# Substitutions in a minibinder against D-lyxose ketol-isomerase

The target is a bacterial D-lyxose ketol-isomerase.

Target sequence: MKRSEINNIIEYTIKATEKSKIPLPPFAYYTLDDWKGIKEDQREIVDNMLGWDVTDFGRNNFNHTGLTIFTFRNGNFNNKNKYPKPYCEKLLFVRDGQILPFHFHWHKMEDIINRGGGTLKITLYNSNVNEDFDDSDVEVTIDGKVEKIKAGENIFLKPGQSITLGTGQYHQWQGVPGTGDIALFEVSTTNDDRIDNRFYEVKSRLPEVEEDAIAKYLIFNDYGKYVGF

Starting binder sequence: HMTPEQREKVRNIVKRFREHQLKEYKETGDIESMRSAAYMMIDMAAPDEELAELFKPLEELVSDPDVTVDQVEAEIDRILAS

Co-folded model of the target and the binder:
Amino acid sequence: MKRSEINNIIEYTIKATEKSKIPLPPFAYYTLDDWKGIKEDQREIVDNMLGWDVTDFGRNNFNHTGLTIFTFRNGNFNNKNKYPKPYCEKLLFVRDGQILPFHFHWHKMEDIINRGGGTLKITLYNSNVNEDFDDSDVEVTIDGKVEKIKAGENIFLKPGQSITLGTGQYHQWQGVPGTGDIALFEVSTTNDDRIDNRFYEVKSRLPEVEEDAIAKYLIFNDYGKYVGF
Amino acid sequence: HMTPEQREKVRNIVKRFREHQLKEYKETGDIESMRSAAYMMIDMAAPDEELAELFKPLEELVSDPDVTVDQVEAEIDRILAS
């Protein structure tokens, strides 16, 4: 992905959250000068991979297949003594018609909450021992109700609705075309997107950034380059 | 001695680590991601205190900055043989 594209995606998302009255923490708005000035008392942002995360899953077509993420808080598998928090919270911003490819998590259990905008279409499969799609019914919880969903059937989440996804459950979603952009929240157990994603097709989860412009906003992969500790 | 249920859980956890996280480390050399994956395995086992103890030497091993792939593979073999 180009840096200029990442800058524009984050700026678009900031404007969208303002229109939707979803406040973000101060570090969501940090410039490079702000990041250069951060001190040890904000080390958690770097250590726990908080903040912006933008990906096109290596497809080079962000509007069709991609995701914008802002991680508010997270645990840390490498340092549970310093960071005992066992949970993660994210904003997941889905553009109208945008696809998140099929994947599951080995460790992370997550709630996906539609907090406003369009309708989210979710497609589910259990995984089998070979990490392929299984034909068994998928058991999920939707707003506190246990549901059994036929493998490959679509579920639709409207604003205010939520789903709990368990480990080993393949999921894909799409913003239903024509219903508008979607602000999702995720509440989960400790998150590490470097190691806990089994994509059905091999994908690149983290972007390779072409530095065609000066970064206006950092993504969590940038912290090693731009933060002085 | 592990119960049959405990053995199956250990086999599944270790199989997934070998096939994905350990394989990726062998290709990339990303030690921090492999260390995080080892701690993730321990957290998956941790509701069962006996299994948490079984994985404890692996946790200590991967905390060493000089850890090698051969050392990790040997520790995985020990866990499976328990």

All structures and binding effects described here are predicted, and none has been measured.

## 1. E24W/E32R

Binder residues E24, in helix 1, and E32, in helix 2, graze target R194, and E32 also brushes target N78. E24W/E32R is predicted to be a strongly affinity-reducing change, and the starting design remains the incumbent. No reliable pose emerges. Removing two acids and adding a cation near R194 may be electrostatically unfavorable.

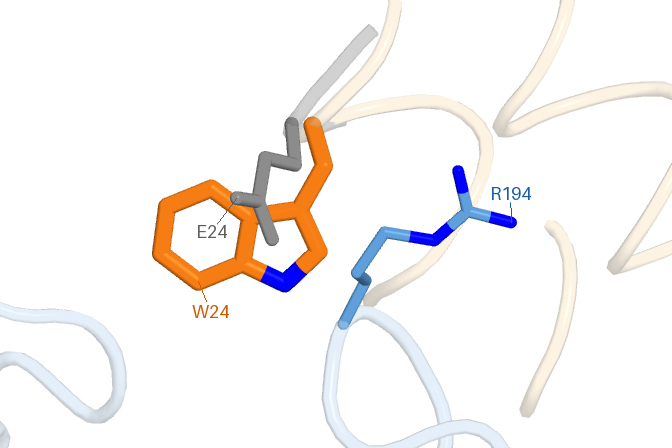
E24W near target R194, overlaid on the earlier pose, with the old side chain gray, the new one orange and target residues blue. Throughout, dashed lines are the polar contacts of just the one model drawn; a bond that most other predictions lack is treated as absent in the text.

## 2. S36R/Y39L

In helix 2, S36 hydrogen-bonds to target D192 and, through its backbone, to target N78, while Y39 rests against target F77 and N78. As a variant of the incumbent, S36R/Y39L is modelled as a much weaker binder and is dropped. L39 keeps the tyrosine's partners, and R36 lies against target N78 and R194. Repulsion between the arginines and loss of the aromatic ring could both contribute.

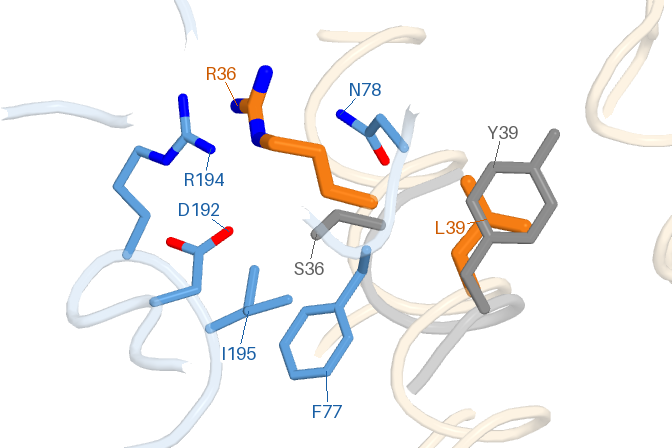
S36R/Y39L among target F77, N78, D192 and R194.

## 3. Y39D/M44V

The binder's Y39 covers target F77 and N78, and its M44 meets target W106 and H107. With Y39D/M44V applied, predicted binding is greatly reduced, and the incumbent stands. The candidate cannot be placed with confidence. A carboxylate and a short branched side chain probably cover these aromatic surfaces poorly.

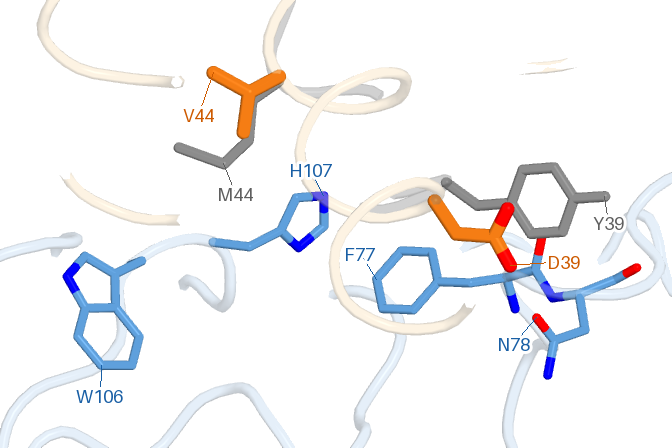
Y39D/M44V overlaid on the earlier pose, with target F77, N78, W106 and H107.

## 4. I13M/H20Y

In helix 1, I13 has no persistent contact, whereas H20 touches target W106, E131 and R198 and hydrogen-bonds to E131. I13M/H20Y is predicted to enhance affinity and becomes the incumbent.

M13 reaches target W106, while Y20 has no steady partner. Binder N12 gains a hydrogen bond to the target's V129 backbone, and binder Q21 loses one to the target's I195 backbone. One like-charge pairing, binder E19 with target E131, gives way to another, binder R16 with target R198. Flexible methionine against the indole may explain the gain, although neither substitution is tested alone.

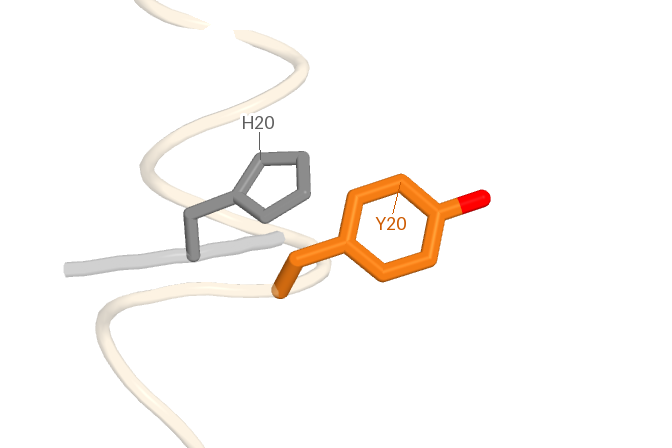
H20Y, with the old binder overlaid on the new pose and no target residue near enough to draw.

## 5. E32F/D43E

Both binder acids now form salt bridges, E32 with target R194 and D43 with target K80. Carrying E32F/D43E, the binder is expected to attach less firmly, so the pair is discarded. E43 keeps its bridge and hydrogen-bonds to target H107. F32 leans on target N78, and binder S36 loses its bond to target D192. The polar contacts lost around R194 and D192 plausibly outweigh the additions.

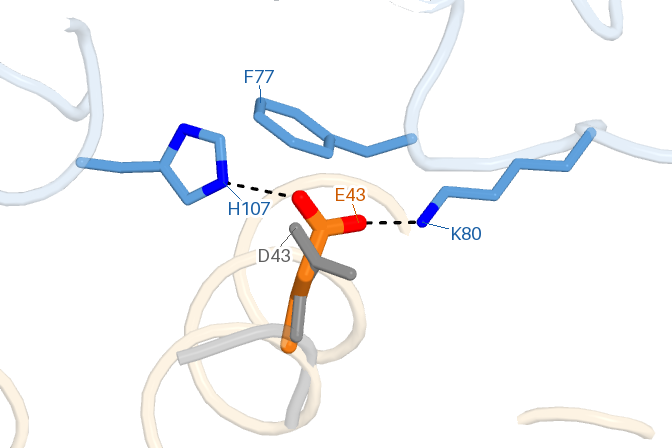
D43E beside target F77, K80 and H107.

## 6. E32L/M40V

Binder E32 pairs with target R194, and binder M40 nestles among target F77, H107, I195 and D196. In the computations, E32L/M40V weakens binding and is not retained. L32 contacts target N78 and forms a backbone hydrogen bond to it. V40 falls short of D196, and binder M44 leaves H107. Either the missing salt bridge or the looser packing could be responsible.

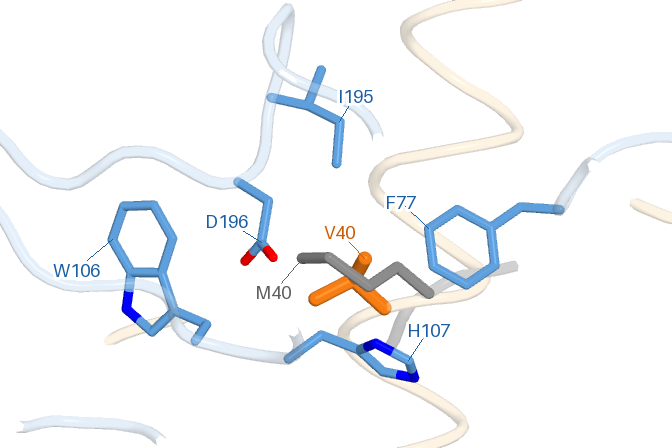
M40V among target F77, W106, H107, I195 and D196.

## 7. R16I/S36A

Binder R16 sits near the like-charged target R198, while binder S36 hydrogen-bonds to target N78 and D192. R16I/S36A is a predicted affinity-reducing change, leaving the incumbent in place. I16 touches target W106 and E131, and A36 retains only the backbone bond to N78. Losing the hydroxyl that engages D192 may cost more than relief of the repulsion returns.

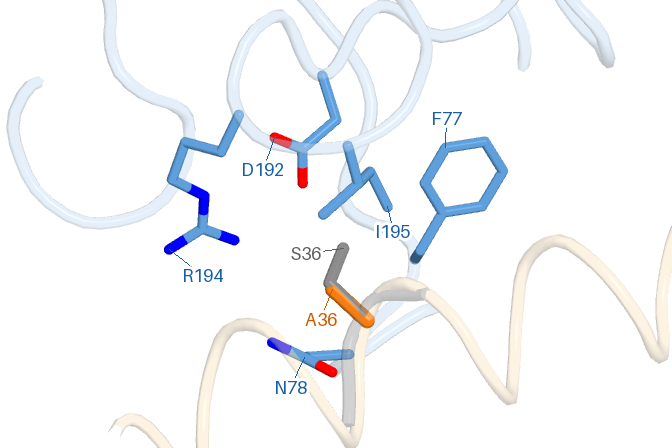
S36A near target N78, D192 and R194.

## 8. R16Q/E24Q

In helix 1, R16 neighbors target R198, and E24 has no lasting contact. R16Q/E24Q is modelled as a weaker binder than the incumbent and is set aside. Q16 lies against target W106 and hydrogen-bonds to it, while Q24 stays unengaged. The bridge from binder E32 to target R194 disappears, suggesting an indirect cost.

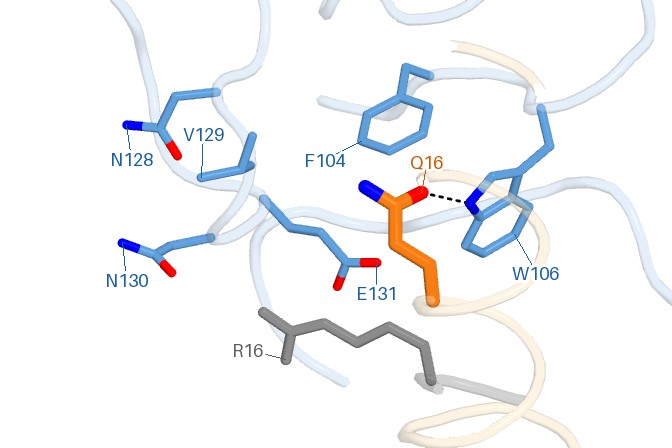
R16Q near target W106, V129 and E131.

## 9. E32G/Y39A

These substitutions trim two helix 2 residues: E32, paired with target R194, and Y39, lying on target F77 and N78. With E32G/Y39A applied, computed binding is reduced, and neither is kept. G32 makes no stable contact, and A39 touches only F77. Binder S36 switches its hydrogen bond from target D192 to R194, and binder Q21 meets target I195. These adjustments apparently cannot replace the bridge and the ring.

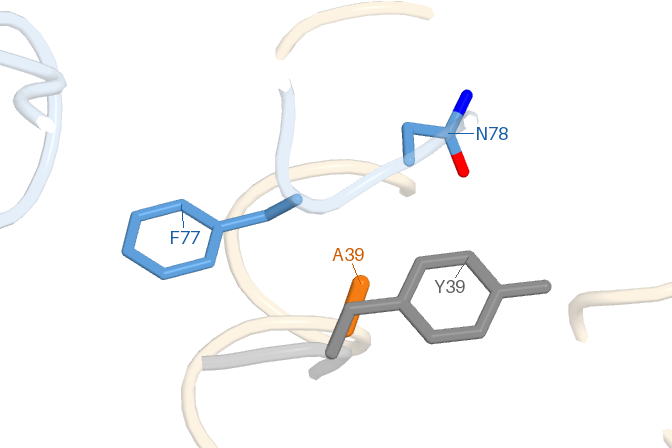
Y39A beside target F77 and N78.

## 10. R16L/Y39V

Aliphatic residues replace binder R16, near target R198, and binder Y39, against target F77 and N78. R16L/Y39V is predicted to reduce affinity sharply, and the incumbent stays. Without a dependable pose, contacts cannot explain the result, though it fits a preference for a broad side chain at position 39.

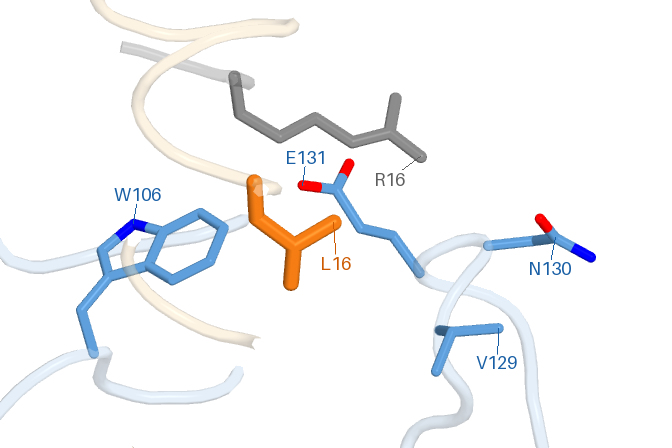
R16L near target W106, V129 and E131.

## 11. E19R/S33L/S36R/Q71E

On the binder, E19 and the helix 4 residue Q71 lack steady contacts. S33 skims target R194 and I195, and S36 hydrogen-bonds to target N78 and D192. Carrying E19R/S33L/S36R/Q71E, the binder is expected to attach more firmly, and this candidate becomes the incumbent.

The pose shifts. R19 forms a salt bridge with target E131 and a hydrogen bond to the target's V129 backbone. L33 rests on R194, and E71 remains unengaged. R36 bridges to D192 and lies along target M49 and I195, though still near the positive R194. Binder R16 leaves target R198 to hydrogen-bond with target S127 and the N128 backbone. Binder F17 meets target W106, while binder E32 loses its bridge.

Better charge matching at E131 and D192 is a likely reason. S36R also appears in candidate 2, where it forms no bridge, so its value may depend on its neighbors and the pose.

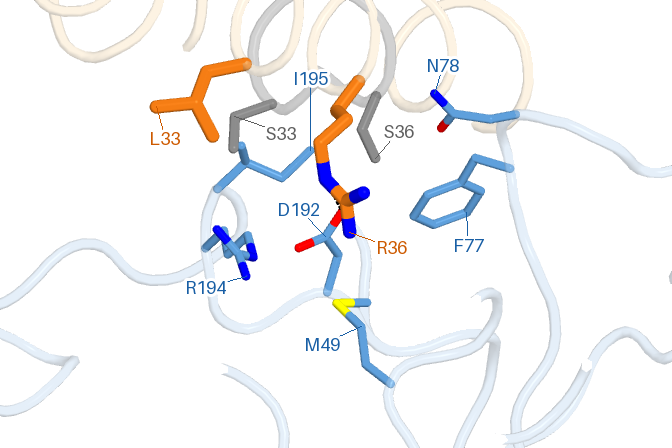
S33L/S36R among target M49, D192, R194 and I195.

## 12. D43T/M44N

Binder D43 touches target F77, bridges to target K80 and hydrogen-bonds to target H107, which binder M44 also contacts. In the computations, D43T/M44N weakens binding severely and is rejected. No trustworthy pose results. Threonine cannot supply the charge for K80, and asparagine presumably lacks methionine's nonpolar reach.

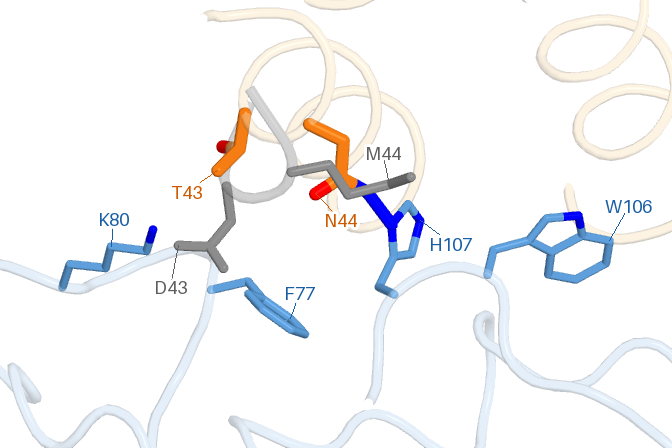
D43T/M44N near target F77, K80, W106 and H107.

## 13. R16L/R19E/Y20I/R36F

Binder R16, R19 and Y20 converge on target E131, the arginines forming salt bridges and hydrogen-bonding to the adjoining loop. Binder R36 pairs with target D192. R16L/R19E/Y20I/R36F is predicted to be a strongly affinity-reducing change and is not adopted. L16 touches target W106 and V129, I20 touches E131, and F36 meets target N78, R194 and I195, while E19 disengages. Nonpolar contact seems a poor exchange for the lost charge pairs.

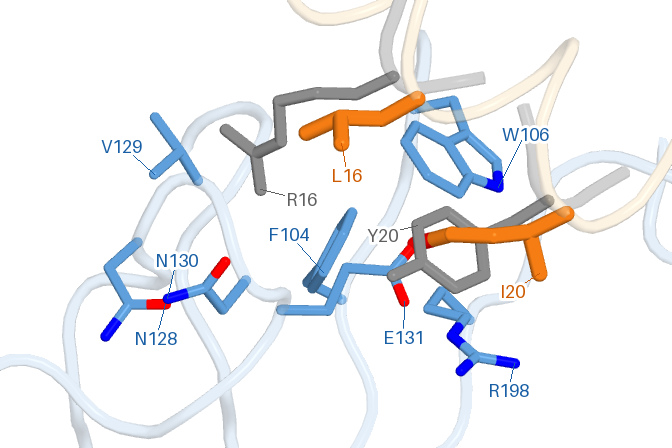
R16L/Y20I near target W106, V129, E131 and R198.

## 14. R16Q/R19K

Besides bridging to target E131, binder R16 bonds to target S127 and the N128 backbone, and binder R19 to the target's V129 backbone. R16Q/R19K is modelled as a weaker binder, so the incumbent holds. In a shifted pose, Q16 touches only target W106, and K19 has no steady partner. Binder Q21 gains contact with target I195 as binder R36 loses it. Since lysine preserves the charge, arginine's reach and multiple hydrogen-bond donors may matter too.

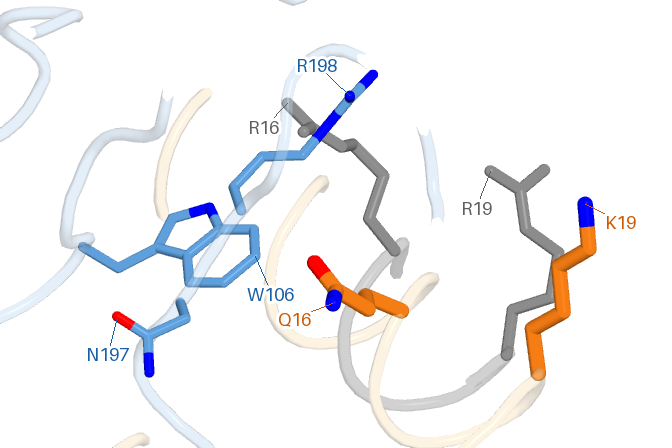
R16Q/R19K with the old binder overlaid on the new pose, showing target W106, N197 and R198.

## 15. R16Q/M40V

Binder R16 engages target W106, S127, N128 and E131, while binder M40 spans target F77, W106, H107, I195 and D196. With R16Q/M40V applied, predicted binding is greatly reduced, and both are dropped. Q16 merely touches E131, and V40 loses W106 and D196. New contacts elsewhere, including binder F17 with I195, apparently cannot offset losses on both helices.

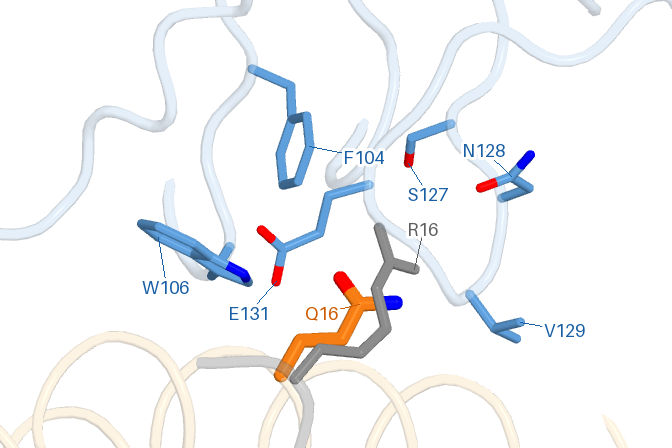
R16Q beside target W106, S127, N128 and E131.

## 16. R16Q/Y39L

The same substitution of the loop-binding R16 now accompanies one at binder Y39, which covers target F77 and N78. Compared with the incumbent, R16Q/Y39L is predicted to reduce affinity steeply and is discarded. Q16 again lacks arginine's polar bonds, and binder R36 leaves target I195, although binder K9 gains hydrogen bonds to target T167. L39 keeps both partners but may fit them less well than a flat ring.

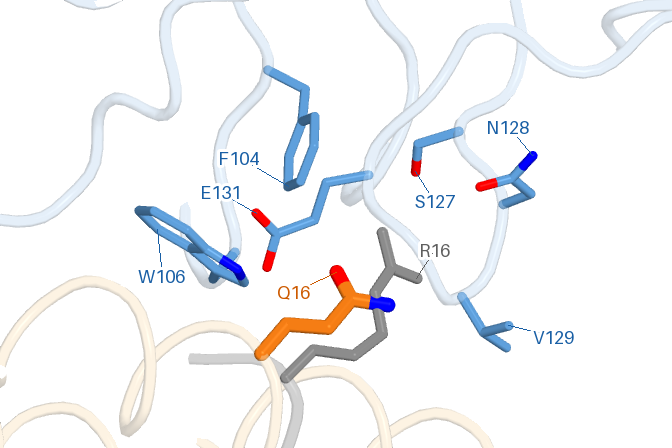
R16Q among target F104, W106, S127 and E131.

## 17. V62Q/E73I

Neither V62, in the binder's helix 3, nor E73, in helix 4, makes sustained contact with the target. Carrying V62Q/E73I, the binder is expected to attach more firmly, and it becomes the incumbent. The new residues also lack steady contacts, so the interface does not explain the gain. An effect on the helical bundle is possible.

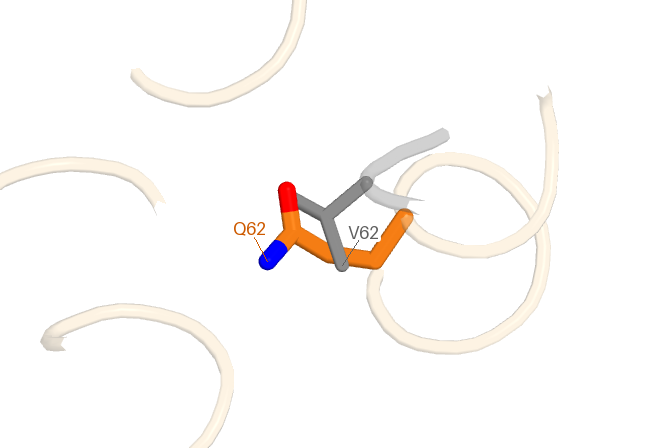
V62Q, with no target residue near enough to draw.

## 18. F17I/Y39E

Two binder aromatics are replaced: F17, against target W106, and Y39, against target F77 and N78. In the computations, F17I/Y39E weakens binding and is not carried forward. Both new residues keep those partners. Binder Q21 gains contact with W106, while binder L33 loses target I195. The rings probably offer better-matched surfaces than their replacements.

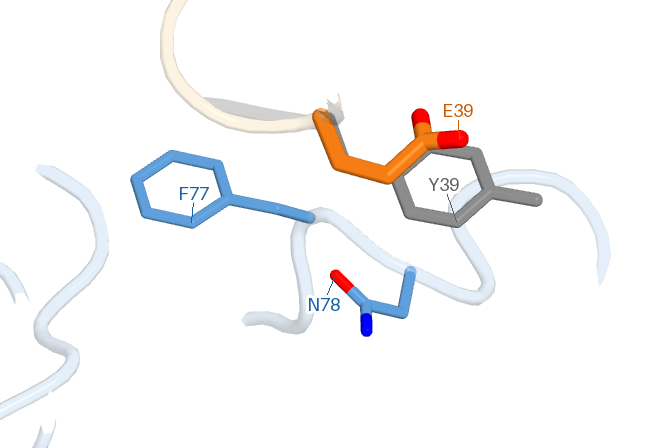
Y39E beside target F77 and N78.

## The resulting design and what the target favors

The best design is candidate 17, which carries I13M/E19R/H20Y/S33L/S36R/V62Q/Q71E/E73I. It is predicted to bind far better than the starting design, with a confidently modelled interface.

Final binder sequence: HMTPEQREKVRNMVKRFRRYQLKEYKETGDIELMRRAAYMMIDMAAPDEELAELFKPLEELQSDPDVTVDEVIAEIDRILAS

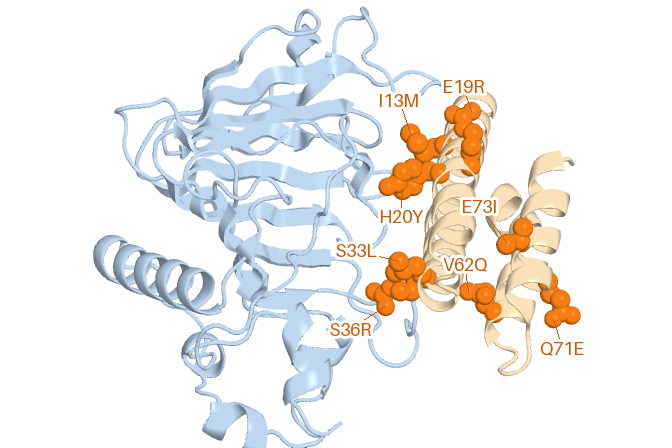
The final complex, with the target pale blue, the binder pale orange and side chains that differ from the start as orange spheres.

Because substitutions always come in groups, preferences at single positions are inferences. On helix 1, the predictions favor arginines at 16 and 19, which pair with target E131 and hydrogen-bond to the target loop from S127 to V129. They also favor nonpolar or aromatic side chains around target W106, supplied by M13, F17 and Y20.

On helix 2, they favor leucine at 33 against target R194 and I195, together with an arginine at 36 that reaches target D192. Position 39 suits an aromatic ring over target F77 and N78, and position 43 an acid for target K80 and H107. Long, flexible methionines suit position 40, among target F77, H107, I195 and D196, and position 44, against H107.

The predictions disfavor shortening those methionines, removing the ring at 39, neutralizing the acid at 43, and exchanging the salt-bridging arginines for residues that offer packing alone.